The target is transcription initiation factor TFB from the archaeon Natrinema, and the sequence used here may cover just one of its domains. The binder is a nanobody, modelled against a site that combines a loop with neighbouring helices.

Target sequence: MNVELELPAQPIAATDRILRLATELEVPDHVRRRALELAQRACERGLTIGCRPSGVAAGCLYLAAQRVGLCLSQQRIADIASTSPNTLRSRRDELLEIDT

Starting nanobody: QVQLQESGGGLVQAGGSLRLSCAASAAIFSSANMGWYRQAPGKERAAAAAARRDGGTGAADSVKGRFTISRDNAKNTVYLQMNSLKPEDTAVYYCAAILFNRRVTYYWGQGTQVTVSS

Predicted starting complex, target first:
Amino acid sequence: MNVELELPAQPIAATDRILRLATELEVPDHVRRRALELAQRACERGLTIGCRPSGVAAGCLYLAAQRVGLCLSQQRIADIASTSPNTLRSRRDELLEIDT
Amino acid sequence: QVQLQESGGGLVQAGGSLRLSCAASAAIFSSANMGWYRQAPGKERAAAAAARRDGGTGAADSVKGRFTISRDNAKNTVYLQMNSLKPEDTAVYYCAAILFNRRVTYYWGQGTQVTVSS
């Protein structure tokens, strides 16, 4: 058992949403993993406080897919996540500088 | 030079309340997500609360229900109301302005000490 796994790592509120999005959109495992990493990193930096989990999840998944050239519709992601494309883009923009 | 000014820190007994204020320049305030971060002795600086430019507000889970952030756009000021304070809330509290212009830039205040005694 890894000590990191026992950390009550606040399962960031967007985790379940990212997992659902990744399944619905049939994205590769590395895209799902990267989206989860982005969400964790944003949470650690305080960038998700005051955001709805659905918007965070949509932004994380979209950016992760974009980085590997996977073309996903913003509207389709936003619909599945129950958010808007504007919210998705706003979260994506905030995530851009932590994705390096 | 100094663009964020915190005030309101001090010594308070457990169970007490304190209200922090952070005044910012208008240029920064209008474009930024505003937040409060804290750094306890021996720990890394961590987010406590945020008041986003889009109107979203919230607090970290560790202080949810006890800390409330608000922003007054007319005064370019954010406030952190801290209730039911515990000794583990003892930290230096920093106001932050977070700007997103092709990069995430943090502007930090000088910090204000909050000490919660038993």

Residues are numbered sequentially along each chain, not by an antibody scheme. The target's loop contributes Gly46, Leu47, Ile49, Gly50 and Cys51, offering nonpolar surface and backbone groups. Its helices add Ile98 and the charged Arg45, Arg91, Glu94 and Glu97.

Nothing here is measured in a laboratory: all structures and effects on binding are computed predictions. Each candidate mutates the working design, the best nanobody so far, and replaces it only if predicted to bind better.

## Candidate 1: Gly56Lys

Gly56, in the binder's CDR2, grazes target Gly50. Owing to Gly56Lys, the complex is predicted to weaken. The variant has no reliable placement on the target, so its contacts are unknown, but a long, charged side chain may be hard to accommodate so near the loop.

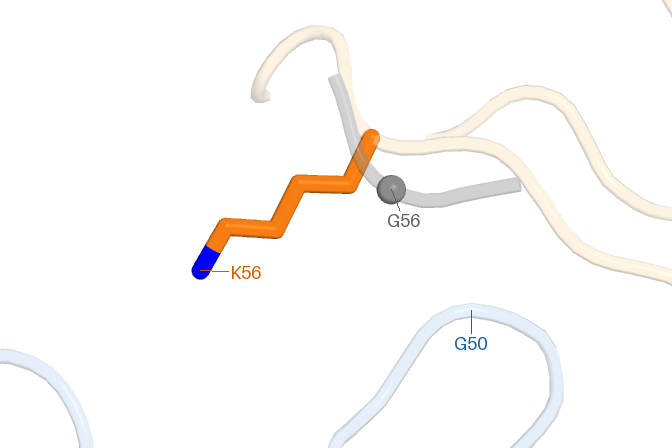
Gly56Lys beside target Gly50, with the old side chain in gray, the new one in orange and target residues in blue. Dashes in these pictures mark polar contacts in a single prediction; the discussion ignores those that don't recur across predictions.

## Candidate 2: Gly58Tyr

Gly58, also in CDR2, lightly touches target Ile49 and Gly50. The prediction classifies Gly58Tyr as strongly affinity-reducing. No dependable bound structure emerges. Although an aromatic ring can pack well against isoleucine, there is probably too little space for one here.

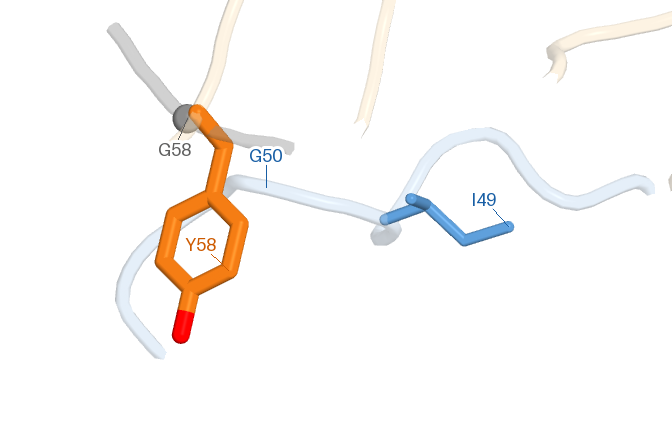
Gly58Tyr with target Ile49 and Gly50.

## Candidate 3: Phe100Arg

In CDR3, Phe100 rests against target Leu47 and Glu94. Next to the working design, the Phe100Arg variant is predicted to bind far worse, and its position on the target becomes uncertain. Arginine could in principle pair with the glutamate, but it is likely a poor substitute for a ring covering the leucine.

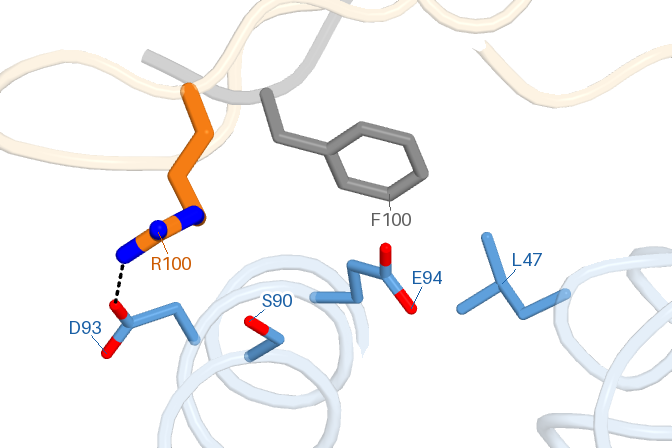
Phe100Arg among target Leu47, Ser90, Asp93 and Glu94.

## Candidate 4: Tyr106Phe

Tyr106 in CDR3 hydrogen-bonds to the backbone of target Arg45. With its hydroxyl removed by Tyr106Phe, the modelled complex strengthens, and this becomes the working design.

Phe106 only brushes target Arg45 and Leu47, while binder Val104 gains packing against Leu47. Giving up the hydrogen bond may let CDR3 settle more comfortably onto this nonpolar patch.

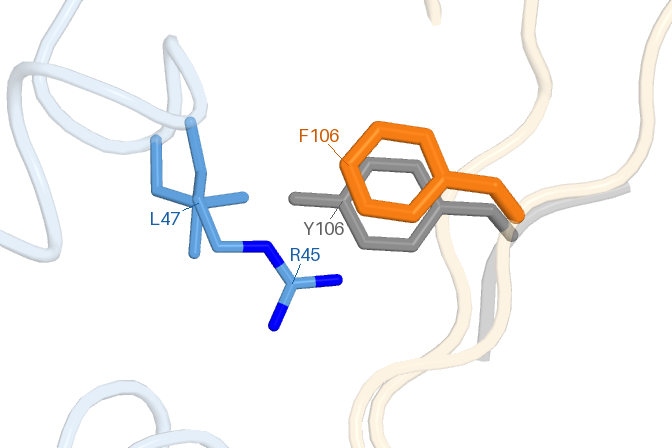
Tyr106Phe near target Arg45 and Leu47.

## Candidate 5: Gly58Asn

Binder Gly58, still skimming target Ile49 and Gly50, now receives a modest polar side chain. Gly58Asn is computed to reduce affinity sharply, with no trustworthy binding geometry. Since asparagine and tyrosine fare alike, the likely problem is having a side chain of any appreciable size here.

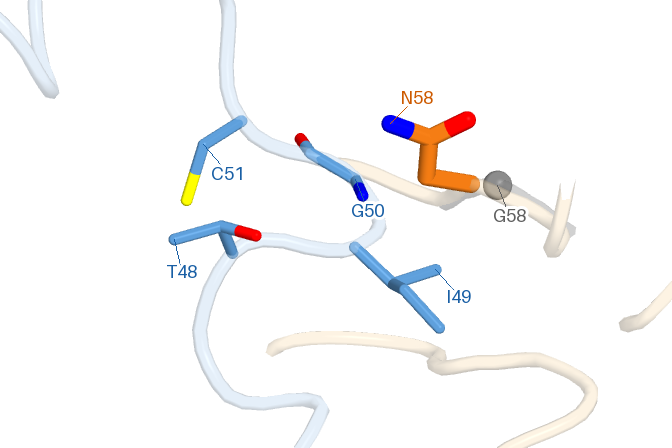
Gly58Asn, laid onto the earlier design's pose, with target Thr48, Ile49, Gly50 and Cys51.

## Candidate 6: Arg53Lys

In the working design, CDR2 Arg53 forms a salt bridge with target Glu94. The Arg53Lys variant is predicted to bind about equally well and is not carried forward. Lys53 makes no consistent target contact, suggesting that this bridge adds little, perhaps because binder Arg52 already pairs with the same glutamate.

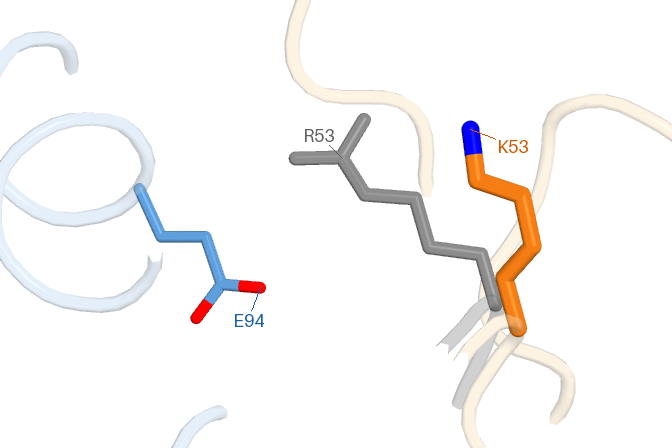
Arg53Lys and target Glu94.

## Candidate 7: Gly56Pro/Ala59Val/Arg103Leu/Phe106Trp

In CDR2, Gly56 and Ala59 graze target Gly50 and Ile49, respectively. In CDR3, the Arg103 backbone hydrogen-bonds to target Glu97, and Phe106 brushes target Arg45 and Leu47. Owing to the four mutations together, the complex is predicted to weaken greatly.

The bound arrangement is unresolved. Proline restricts the backbone, while valine and tryptophan add bulk, but the loss cannot be assigned to any one change.

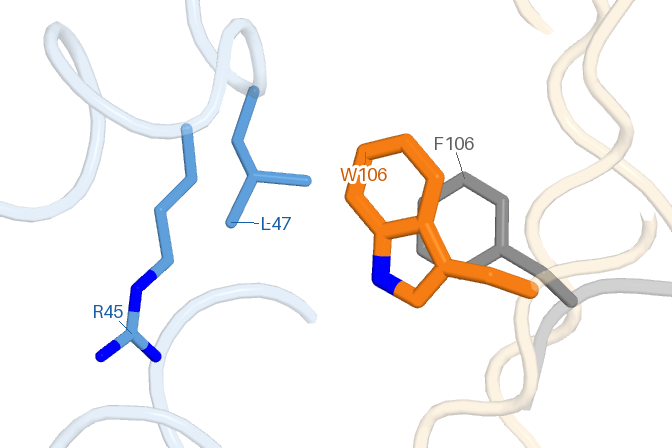
Phe106Trp with target Arg45 and Leu47.

## Candidate 8: Asp54Val

Asp54 in CDR2 makes a salt bridge with target Arg91. The Asp54Val mutant is classed as strongly affinity-reducing in the prediction, and it cannot be placed with confidence. Valine has no charge to offer the arginine, so loss of the ion pair is a plausible cause.

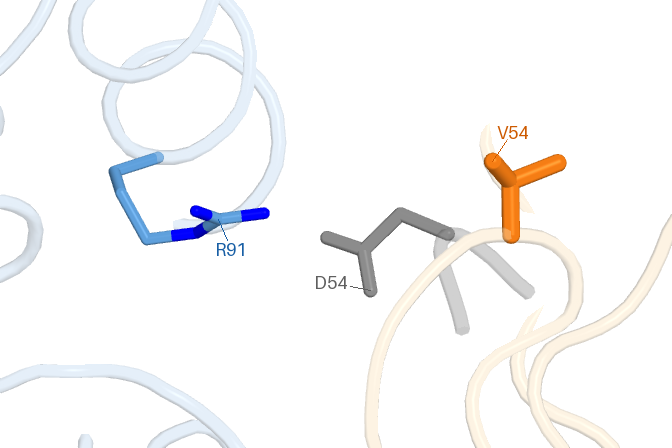
Asp54Val beside target Arg91.

## Candidate 9: Arg103Phe

Binder Arg103 engages target Glu97 through a backbone hydrogen bond. Compared with the working design, Arg103Phe is expected to bind worse. Phe103 keeps that bond, so the contacts do not explain the decline. One possibility is that a positive charge helps near this acidic surface even without a steady salt bridge.

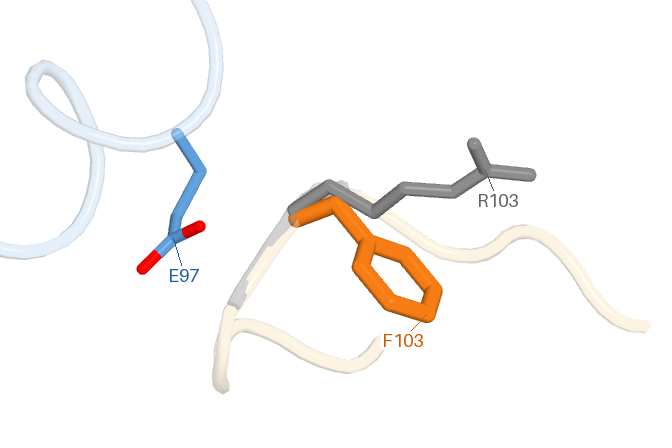
Arg103Phe and target Glu97.

## Candidate 10: Phe100Ile

At this stage, binder Phe100 lies against target Leu47, Glu94 and Glu97. Phe100Ile keeps the position hydrophobic but removes the ring. As a result, the modelled complex weakens.

Ile100 packs against Glu94 alone, and binder Val104 also loses its packing with Leu47. Target Glu97 gains a salt bridge from binder Arg103 and a backbone hydrogen bond from Val104, yet these apparently cannot make up for the reduced coverage of the leucine.

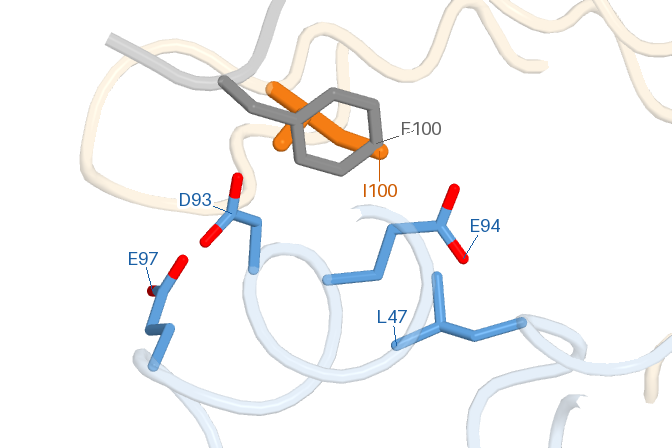
Phe100Ile among target Leu47, Asp93, Glu94 and Glu97.

## Candidate 11: Gly56Thr

This mutation puts a short, branched side chain where binder Gly56 grazes target Gly50. Its predicted classification is strongly affinity-reducing, and no reliable complex emerges. Taken with the milder loss from lysine, this suggests that the position needs glycine's small size or its freedom to adopt unusual backbone angles.

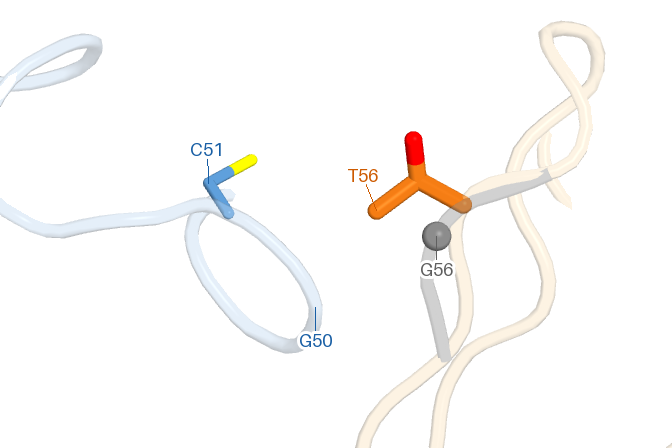
Gly56Thr near target Gly50 and Cys51.

## Candidate 12: Arg52Trp

Arg52 in CDR2 spans both parts of the target site. It hydrogen-bonds to the Leu47 backbone, packs against Gly50 and Cys51, and forms a salt bridge with Glu94, despite lying near the like-charged Arg91. Next to the working design, Arg52Trp is predicted to bind far worse.

Its binding geometry is uncertain. Tryptophan offers a broad surface, but a rigid, neutral ring system probably cannot reproduce this polar network.

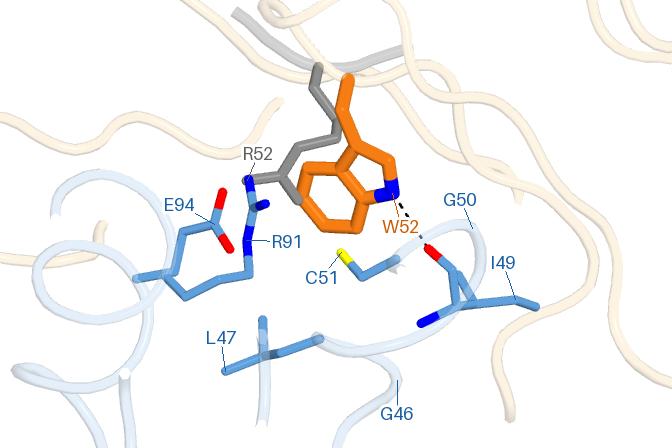
Arg52Trp with target residues including Leu47, Gly50, Cys51, Arg91 and Glu94.

## Candidate 13: Asn33Arg

Asn33 in CDR1 makes only glancing contact with target Glu94. Owing to Asn33Arg, the computed complex weakens greatly and loses its well-defined arrangement. Opposite charges are no guarantee of a gain: with binder Arg52 and Arg53 already beside that glutamate, another arginine may bring crowding and repulsion.

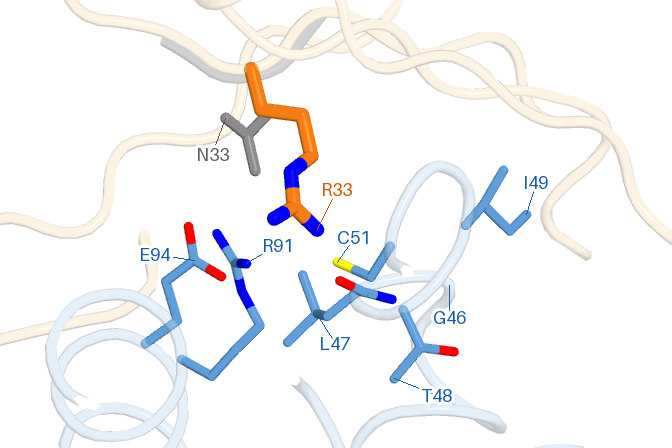
Asn33Arg, laid onto the earlier design's pose, with target residues including Leu47, Arg91 and Glu94.

## Candidate 14: Asp54Gln

Here binder Asp54, the salt-bridge partner of target Arg91, becomes a longer, neutral amide. The prediction classes Asp54Gln as strongly affinity-reducing and gives no dependable placement. Polar glutamine fares as poorly as nonpolar valine, which points to a need for aspartate's charge, and possibly its short reach.

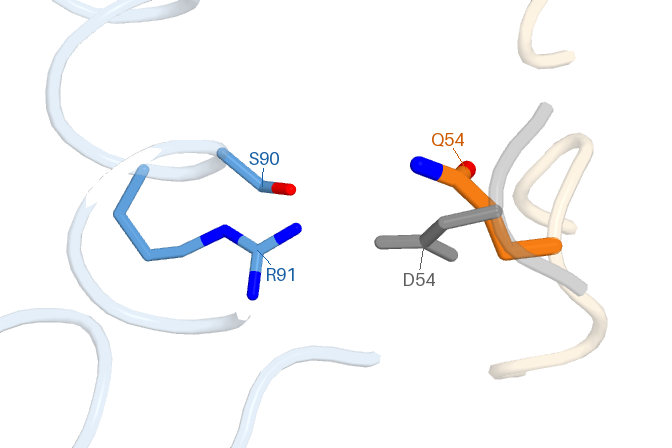
Asp54Gln beside target Ser90 and Arg91.

## Candidate 15: Ala50Val/Arg52Pro/Thr57Gln/Phe100Ile

Binder Ala50 packs against target Ile49, Arg52 links the target's loop to Glu94, and Thr57 grazes target Gly50. Binder Phe100 covers target Leu47, Glu94 and Glu97. Relative to the working design, the combined variant is predicted to bind far worse.

No contacts can be read reliably. Phe100Ile is already unfavorable alone, and proline removes the Arg52 side chain, so both are suspects. The effects of Ala50Val and Thr57Gln remain unknown.

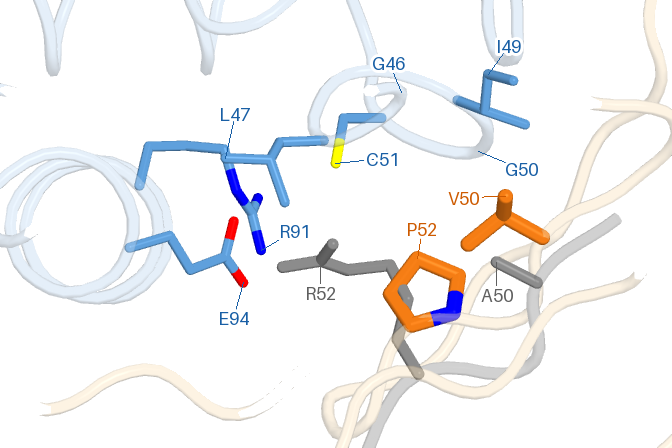
Arg52Pro and Ala50Val with target residues including Leu47, Ile49, Gly50, Cys51 and Glu94.

## Candidate 16: Ser31Arg/Asn101Ser/Arg102Gly/Val104Leu

Ser31 in CDR1 has no consistent target contact. In CDR3, Asn101 brushes target Glu97, the Arg102 backbone hydrogen-bonds to it, and Val104 packs against target Leu47, Glu97 and Ile98. With these four mutations, the complex is predicted to strengthen, and all four enter the working design.

Ser101 and Leu104 now make backbone hydrogen bonds to Glu97, and Gly102 retains the existing one. The former packing at position 104 is no longer seen, and Arg31 finds no steady partner. CDR3 may be fitting its backbone more closely around the glutamate, though no single mutation can be credited.

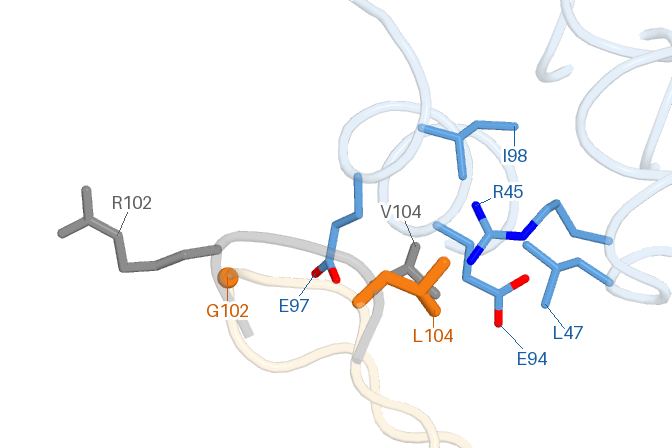
Val104Leu and Arg102Gly with target Arg45, Leu47, Glu94, Glu97 and Ile98.

## Candidate 17: Arg52Lys

Binder Arg52 still contacts target Leu47, Gly50, Cys51 and Glu94, and lysine preserves its positive charge. The Arg52Lys mutant is computed to be strongly affinity-reducing, with no convincing bound structure. As neither lysine's charge nor tryptophan's flat surface suffices, the site probably depends on arginine's guanidinium group, which combines both with several hydrogen-bond donors.

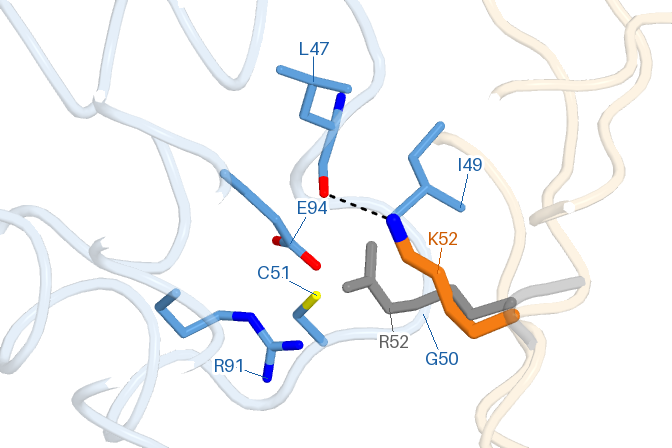
Arg52Lys among target Leu47, Ile49, Gly50, Cys51, Arg91 and Glu94.

## Candidate 18: Ile28Leu/Arg31Ser/Ser101Asn/Phe106Tyr

One new mutation accompanies three reversions. In CDR1, Ile28 and Arg31 lack steady target contacts. In CDR3, the Ser101 backbone bonds to target Glu97, and Phe106 brushes target Arg45 and Leu47. Next to the working design, this variant is predicted to bind far worse.

Tyr106 regains its hydrogen bond to the Arg45 backbone, but Asn101 disengages. Binder Asp54 loses its bridge to target Arg91, and binder Ile98 and Phe100 lose their packing against target Leu47. Such scattered losses suggest a shift across the interface, without revealing which mutation causes it.

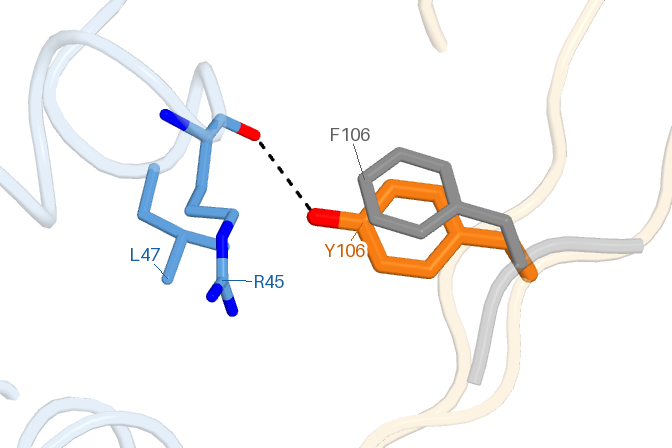
Phe106Tyr near target Arg45 and Leu47.

## Candidate 19: Ile28Leu

Binder Ile28, which has no steady contact with the target, now changes alone. Owing to Ile28Leu, the modelled complex strengthens, and the mutation is kept.

Leu28 has no steady target partner either, so contacts do not explain the gain; an effect on the shape of CDR1 is possible. The result suggests that the previous candidate's loss comes from one or more reversions, or from their combination with Leu28.

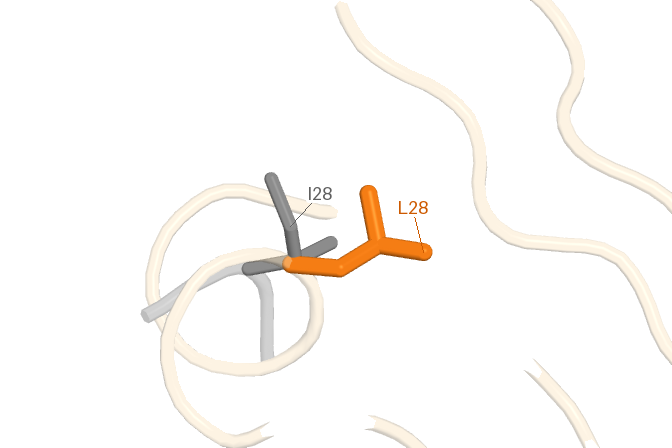
Ile28Leu, with no target residue close enough to be drawn.

## The resulting design

Candidate 19 is the best design overall. It carries Ile28Leu/Ser31Arg/Asn101Ser/Arg102Gly/Val104Leu/Tyr106Phe and is predicted to bind far better than the starting nanobody, with a confidently modelled interface.

Final sequence: QVQLQESGGGLVQAGGSLRLSCAASAALFSRANMGWYRQAPGKERAAAAAARRDGGTGAADSVKGRFTISRDNAKNTVYLQMNSLKPEDTAVYYCAAILFSGRLTFYWGQGTQVTVSS

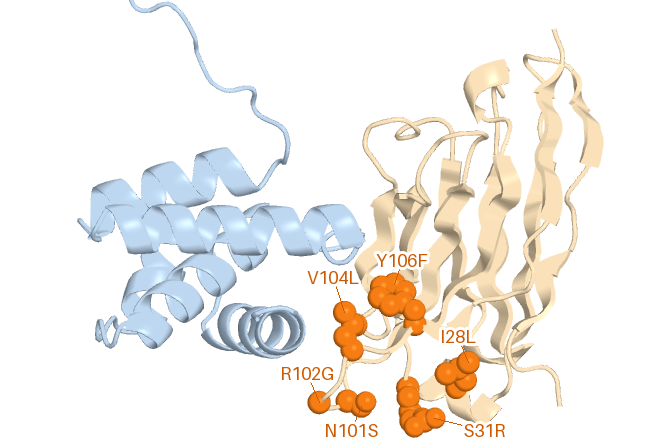
The whole final complex, with the target in pale blue, the binder in pale orange and side chains that differ from the start as orange spheres.

In the binder's CDR2, the predictions favor arginine at 52, lying against target Gly50 and Cys51 and pairing with Glu94, and aspartate at 54 opposite target Arg91. They also favor glycines at 56 and 58, where the binder passes close to the target's loop. Binder Ala50 against target Ile49 and framework Tyr37 bonded to the target Arg45 backbone persist, though neither is tested alone.

In CDR3, the predictions favor nonpolar cover for target Leu47, supplied by binder Ile98 and the Phe100 ring, along with phenylalanine over tyrosine at 106. The backbone of binder residues 101 to 104 holds target Glu97 through hydrogen bonds, and arginine is preferred to phenylalanine at 103. Away from the interface, leucine is preferred to isoleucine at 28.

The changes to avoid, by these predictions, are adding bulk at binder positions 56 and 58, neutralizing Asp54, placing arginine at 33, removing the Phe100 ring, and replacing Arg52, even with lysine.